Nanobody design review: a cytoplasmic protein from Vulcanimicrobiota bacterium

The target, a cytoplasmic protein from Vulcanimicrobiota bacterium: MSVRFVSEPLLAAGAEYVTSPALSQGEPLLPRRFRWRNEELTIAEVTSTRRSTKDDRGDEYLAKHWYEVRLADGRDALIYFDRKVKRGVPRWWLYSIRSAD

The starting nanobody, numbered sequentially along its chain: QVQLQESGGGLVQAGDSLRLSCAASGRIFSVISMGWFRQAPGKEREFVAGIYMNSGRTHYADFVKGRFTISRDNVKNTVYLQMNSLKPEDTAVYYCAAQTPRTFRGGTGGYAYWGQGTQVTVSS

Co-folded model of the target and the binder:
């Protein structure tokens, strides 16, 4: 199985958001579609999430909201929302992506 | 589920080198970091070294003092621990472990997936 650990920006594509029992209510809403490089990634399912908490004491990884997702084309991915970005830097990022089996 | 399998342990003499390997399989896209821990008889398990999967940034316990190096091979989904200048005090079972976002607690906490361990024995 090929997994790529990329940590690259995602740009929201369109105005549709994911609705899932796995998602907590409130901000941020998870876009249904993202642009990554020359691809459009469409989220089919959210399989796990982790939101940052007040105990994140400056830890780089705890300061993010994490989303494990299945894409419509069968790939799995780990996405994060970065709460501590500078102005003008994207908040959505692709951490890793796996080929479909 | 992430499965981890260590290899490369053995019996060596003080001053020797040894390279441990940890092959990862399963949902490895969900892994934030991998690391090595060790446990000597009668002692608590202790952190040795860790590496972040995206950046390759490493961190080490103080007792390592430059003798051990953690590295990764993303093609093989394998993490290595190169152990040089081994001492009898390094004798332990060495465990590979992984953190995911769900279990991550910062620093060396929140390792949720563990291998079975590989024995390293350093004779004087």
């Amino acid at each position: 199985m090929s997994v790529r650990f990329v940590s690259e920006p995602l740009l929201a594509a369109g105005a549709e958001y994911v609705t899932s029992p796995a998602l907590s209510q409130g901000e941020p809403l998870l876009p249904r579609r993202f642009r990554w490089r020359n691809e459009e990634l469409t989220i089919a399912e959210v399989t796990s999430t982790r939101r940052s908490t007040k105990d994140d004491r400056g830890d780089e990884y705890l300061a993010k909201h994490w989303y494990e997702v299945r894409l419509a084309d069968g790939r799995d991915a780990l996405i994060y929302f970065d709460r501590k970005v500078k102005r003008g830097v994207p908040r959505w990022w692709l951490y890793s992506i796996r080929s479909a089996d | 589920q992430v499965q981890l399998q260590e290899s490369g342990g053995g019996l060596v003499q003080a001053g020797d080198s040894l390279r441990l390997s940890c092959a990862a399989s399963g949902r490895i896209f969900s892994v934030i970091s991998m690391g090595w821990f060790r446990q000597a008889p009668g002692k608590e398990r202790e952190f040795v070294a860790g590496i972040y999967m995206n950046s390759g940034r490493t961190h080490y316990a103080d007792f390592v003092k430059g003798r051990f190096t953690i590295s990764r091979d993303n093609v093989k989904n394998t993490v290595y621990l190169q152990m040089n200048s081994l001492k009898p005090e390094d004798t332990a079972v060495y465990y590979c472990a992984a953190q995911t976002p769900r279990t991550f607690r910062g620093g060396t906490g929140g390792y949720a997936y563990w291998g079975q361990g590989t024995q390293v024995t350093v004779s004087s």

Every structure and outcome described here came from computational prediction, and none was measured.

1. P101V, in CDR3, ranked higher than the start and became the working design. Valine kept proline's backbone hydrogen bond with target R50 and its packing against W66 and L78, and also reached target E68. Elsewhere, binder V31 and R102 gained hydrogen bonds while N54 lost one. A branched hydrophobic side chain probably fitted these target strands better than the proline ring.

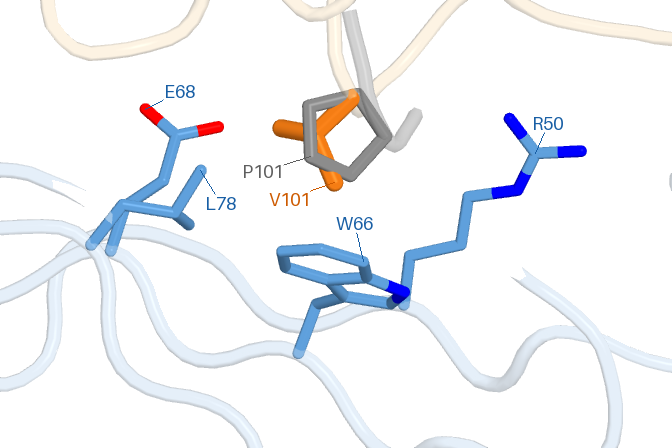
P101V beside target R50, W66, E68 and L78, with the old side chain in gray, the new in orange and target residues in blue. Each close-up shows one of several predicted models, with close polar atoms joined by dashes; only those that persist from model to model count as bonds in the text.

2. The mutant combining G26S, F29L and R105H ranked far lower. In CDR1, S26 picked up contacts with target M1, S2 and V3, while L29 gave up phenylalanine's packing against target E68 and L78 for S96 and I97. Binder V101 lost those same two partners, and binder R27 lost its salt bridge to E68. Position 105 had no stable contact before or after. The blame could not be assigned to one swap.

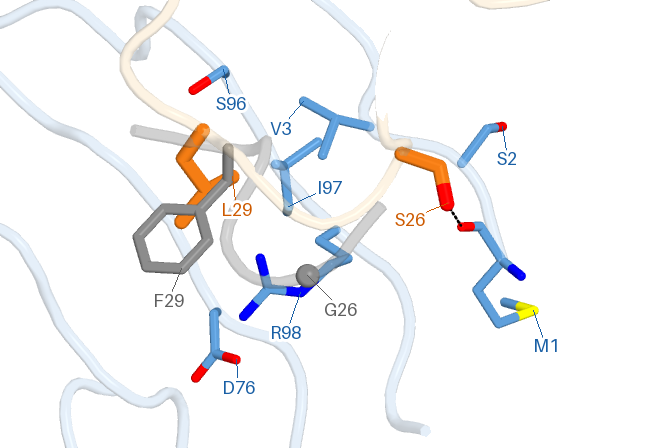
F29L and G26S with target M1, S2, V3, D76, S96 and I97.

3. F29M, S30D and T103N together ranked lower. Like leucine, M29 lost target E68 and L78, lying instead against I97 and R98, which suggested that a ring spanned this patch better. Binder positions 30 and 103 made little contact in either form. In CDR3, V101 lost some packing and F104 lost its backbone hydrogen bond with target R50.

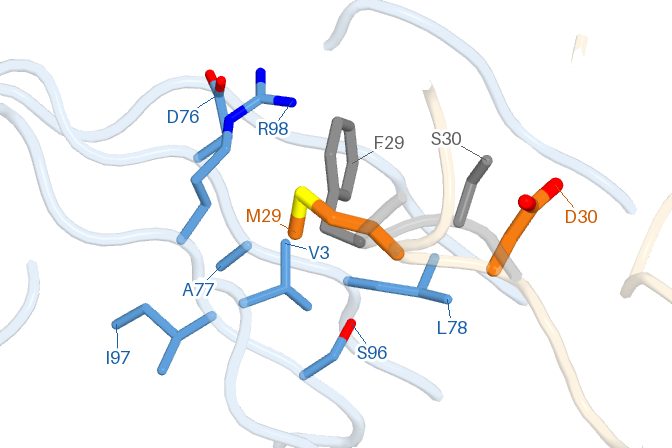
F29M and S30D with target V3, D76, A77, L78, I97 and R98.

4. G26Q alone ranked far below the working design. Glycine had only grazed target R98, whereas glutamine lay against target M1 and S2. Added contact did not explain the drop. Since the serine mutant also fared badly, CDR1 may have needed a backbone shape here that glycine adopts most easily.

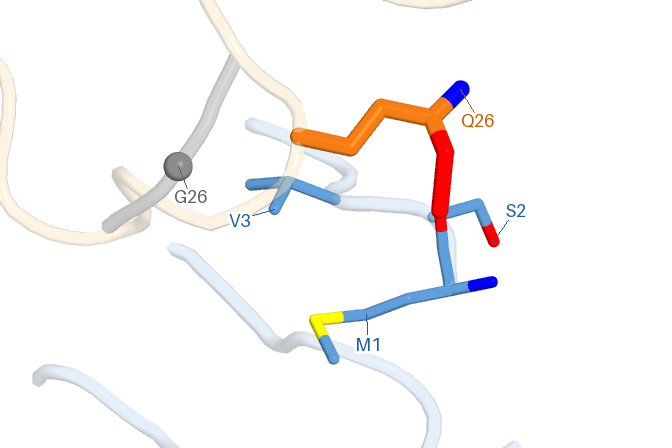
G26Q near target M1, S2 and V3, with the old binder laid onto the new pose.

5. With F104Y, in CDR3, the mutant ranked higher, and the swap was carried forward. Tyrosine preserved the backbone hydrogen bond with target R50 and the packing against Y61, then added packing against D59 and L62 and a hydrogen bond to D59. Its hydroxyl likely suited this target loop, where an acid sits beside hydrophobic residues. The gain came despite binder R102 losing a salt bridge to target E68.

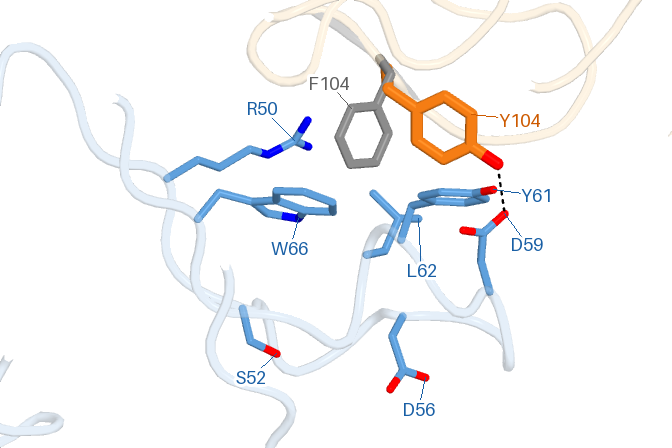
F104Y among target R50, D59, Y61 and L62.

6. R105P ranked far lower. Arginine's backbone hydrogen bond with target R57 gave way to proline packing against target L62, and the neighboring binder Y104 lost its own contact with L62. Proline restricts the backbone and lacks an amide hydrogen, so it may have distorted the stretch of CDR3 that presented Y104.

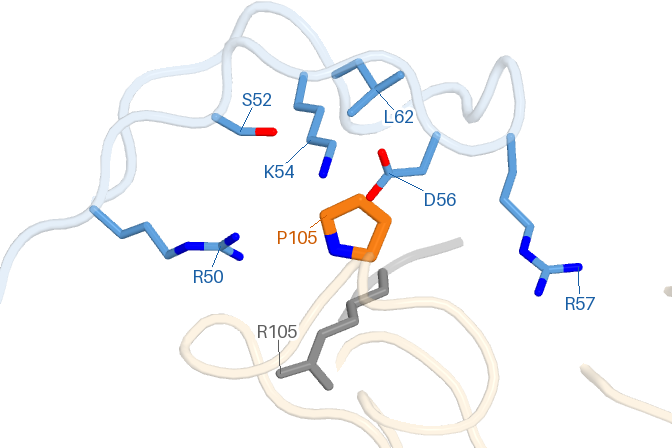
R105P with target R50, D56, R57 and L62.

7. The CDR1 swap I28L left the ranking about the same and was not kept. Both isomers rested against target V3, so this hydrophobic contact seemed indifferent to where the side chain branched.

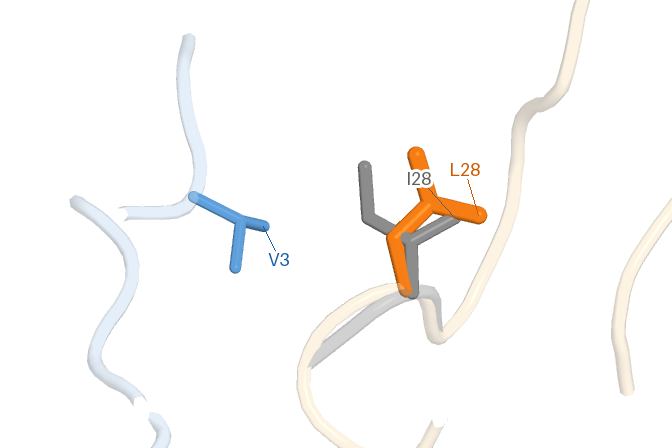
I28L beside target V3.

8. Combining I28E, M53V and Y104L gave a mutant that ranked far lower. E28 still met target V3, and V53 still met target F5. L104 held the backbone bond with target R50 but lost tyrosine's contacts with D59, Y61 and L62. That loss was a plausible cause, although the swaps were not separated and binder F29 and I32 also lost contacts.

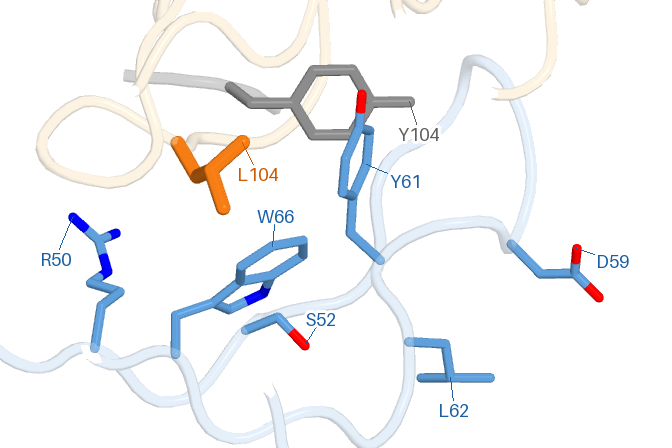
Y104L with target R50, D59, Y61 and L62.

9. Y52V, in CDR2, ranked far lower. Tyrosine had packed against target Y61, which the shorter valine scarcely reached. Binder N54 also lost its packing there, binder I32 lost target W66, and binder V31 lost its backbone bond with target Y95. The large ring appeared to support several neighboring contacts.

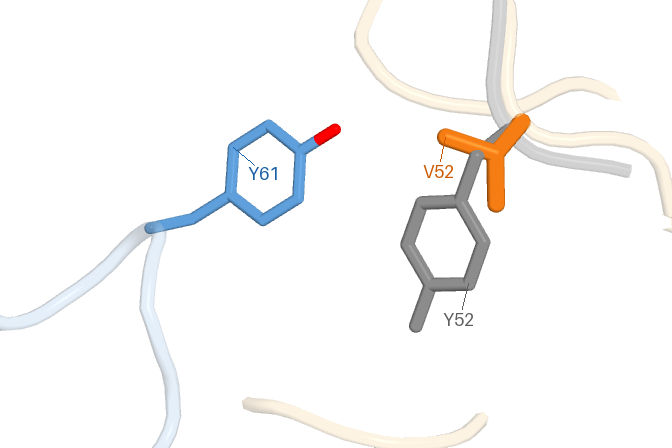
Y52V beside target Y61.

10. The Y104S mutant ranked far below the working design. Serine retained only the backbone bond with target R50, leaving D59, Y61 and L62, and binder N54 lost its hold on target Y61 too. A hydroxyl was apparently of little use without a ring to carry it out to the target loop and pack there.

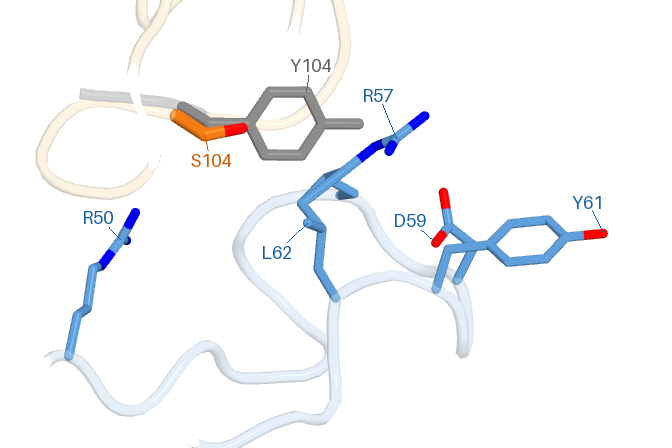
Y104S with target R50, D59, Y61 and L62.

11. N54D, T100D and R105K together ranked higher, and all three entered the working design. In CDR2, D54 kept the hydrogen bonds to target S7 and Y61 and added packing against S7; a carboxylate may have been the better partner for those two hydroxyls. In CDR3, D100 came close to the like charge of target E68, and K105 gave up the backbone bond with target R57. Binder R27 moved its salt bridge from target E68 to D76, and binder I28 gained target F5. No single swap could be credited.

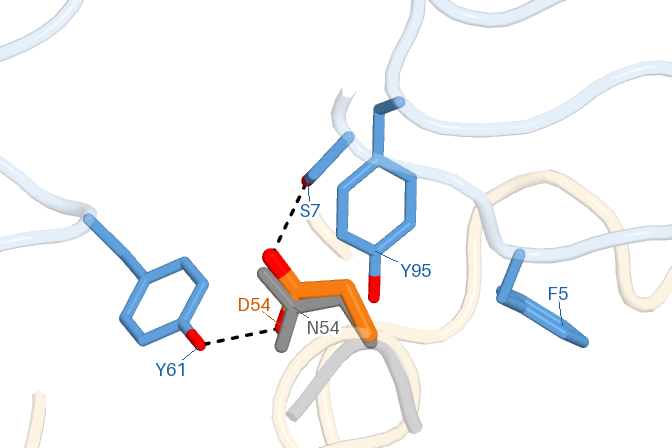
N54D among target F5, S7, Y61 and Y95.

12. The mutant carrying F29V, V31Y and R102A ranked about level and was set aside. V29 kept target V3, D76 and the backbone bond with S96, but lost E68, A77 and L78. A102 gave up a hydrogen bond to target S48 and a salt bridge to E68. Y31 added packing against target F5, which may have offset these losses, or the lost contacts may have mattered little.

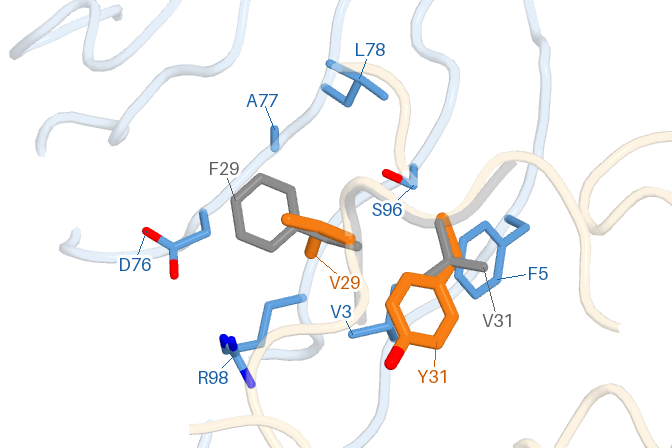
F29V and V31Y with target V3, F5, D76, A77, L78 and S96.

13. M53L, D54N and V101L ranked lower as a group. Both leucines kept their predecessors' partners: target F5 for position 53, and target R50, W66 and L78 for position 101. N54 held both hydrogen bonds but no longer packed against target S7, and binder I32 lost target W66. The result was consistent with a preference for aspartate at 54, without isolating it.

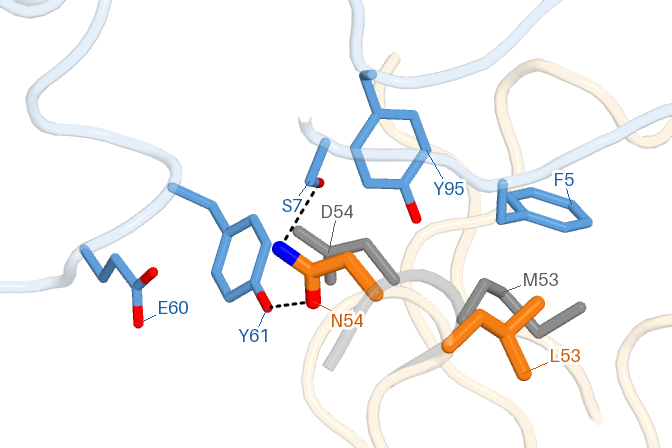
D54N and M53L with target F5, S7, Y61 and Y95.

14. V31W made no real difference to the ranking, so valine stayed. Tryptophan kept the backbone hydrogen bond with target Y95 and found no packing of its own. This CDR1 position seemed to work mainly through its backbone.

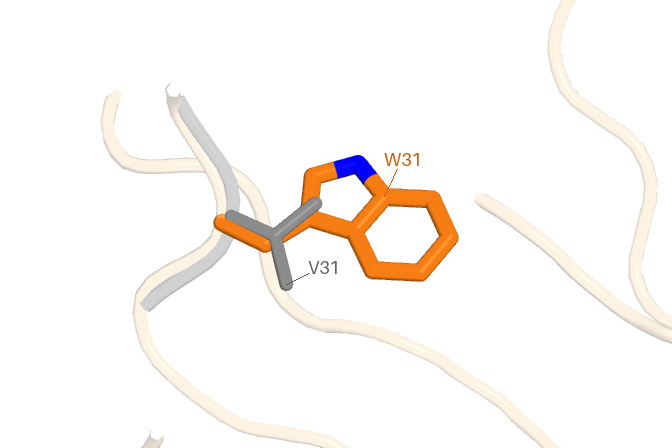
V31W, with no target residue close enough to be drawn.

15. Y52V, now made in the working design that carried D54, ranked lower. This time valine did pack against target Y61, while binder I28 lost target F5 and binder R27 switched from target D76 back to E68. The contacts did not clearly explain the drop, but both attempts suggested that valine was a poor substitute for the ring.

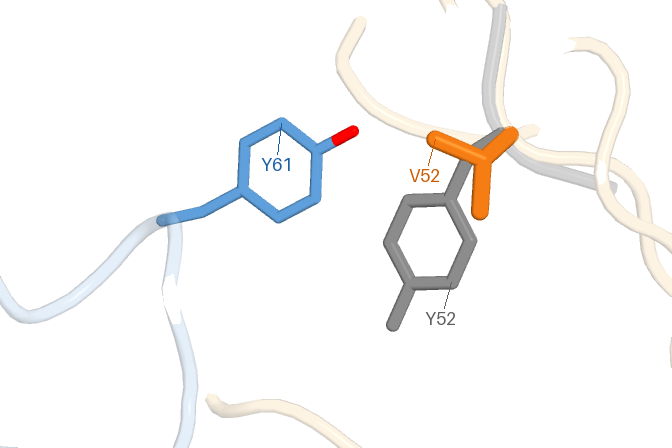
Y52V next to target Y61.

16. F29H ranked on a par with the working design and was not adopted. Histidine kept the packing against target V3, E68, D76 and A77 and the backbone bond with S96, trading L78 for a hydrogen bond to E68. Binder R102 lost its links to target S48 and E68. A polar ring appeared acceptable on this partly acidic patch.

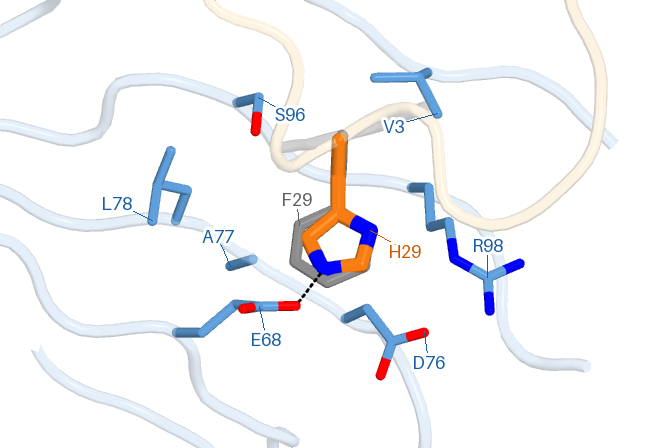
F29H among target V3, E68, D76, A77, L78 and S96.

17. After S30N the ranking was essentially unchanged, and serine was retained. Both side chains only brushed target E68 and L78, as would be expected of a peripheral CDR1 position.

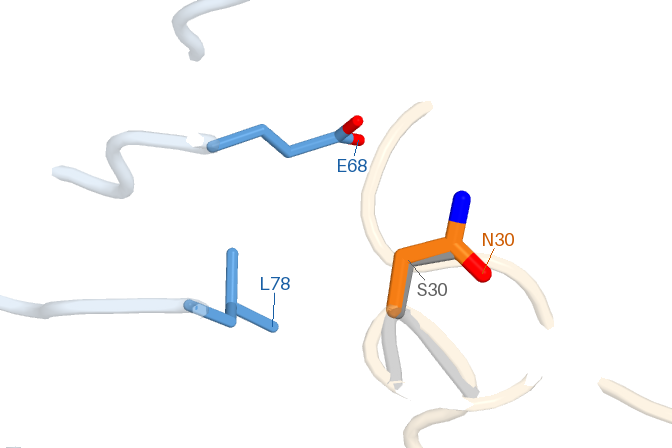
S30N near target E68 and L78.

18. G106R, in CDR3, ranked neither higher nor lower and was left out. Glycine had made only glancing contact with target D59 and L62, whereas arginine lay against target G58 and hydrogen bonded to its backbone. Binder I28 meanwhile lost target F5. That loss, or the cost of ordering a long side chain, may have cancelled any benefit.

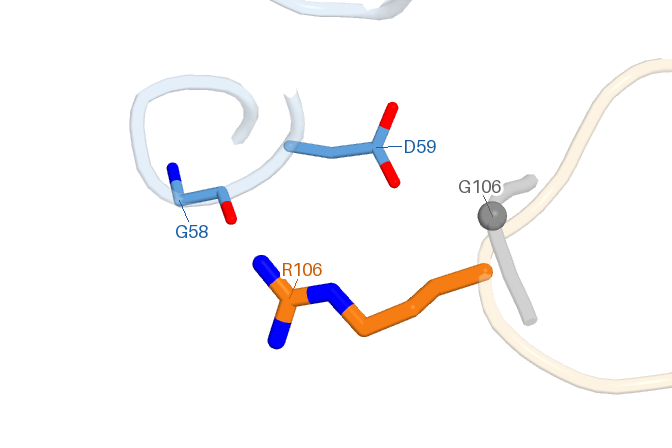
G106R beside target G58 and D59.

The best design overall was mutant 11, which carried N54D, T100D, P101V, F104Y and R105K. It ranked far higher than the start, and its interface was predicted with confidence.

Its sequence: QVQLQESGGGLVQAGDSLRLSCAASGRIFSVISMGWFRQAPGKEREFVAGIYMDSGRTHYADFVKGRFTISRDNVKNTVYLQMNSLKPEDTAVYYCAAQDVRTYKGGTGGYAYWGQGTQVTVSS

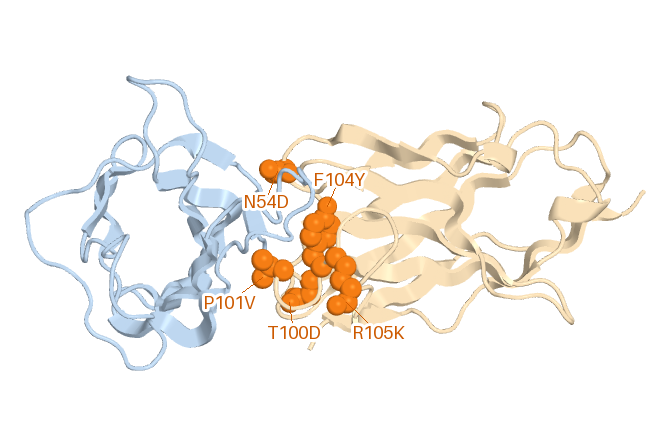
The whole final complex, with the target in pale blue, the binder in pale orange and side chains that differ from the start as orange spheres.

The predictions favored a binder that surrounded the target loop from D59 to L62. The clearest preferences were for tyrosine at binder 104, packing along that loop and hydrogen bonding to D59, and for tyrosine over valine at binder 52, against target Y61. Binder R57 paired with target E60. A hydrogen bond acceptor at binder 54 linked target S7 and Y61, with aspartate possibly preferred, though it was never tested alone.

On the target strands, the predictions favored hydrophobic packing: binder V101 against W66 and L78, binder I32 against W66 and Y95, and binder I28 and M53 over the patch formed by V3 and F5. A ring at binder 29 was the safest choice, although valine was tolerated in one combination. Backbone hydrogen bonds with target R50, Y95 and S96 accompanied this packing, while binder positions 30, 31 and 106 accepted larger side chains without benefit.

The predictions argued against replacing binder G26, placing proline at 105, or putting smaller, nonaromatic side chains at 52 or 104. Extra contacts at the rim, whether with the target's N terminus or with its G58, did not bring a higher rank.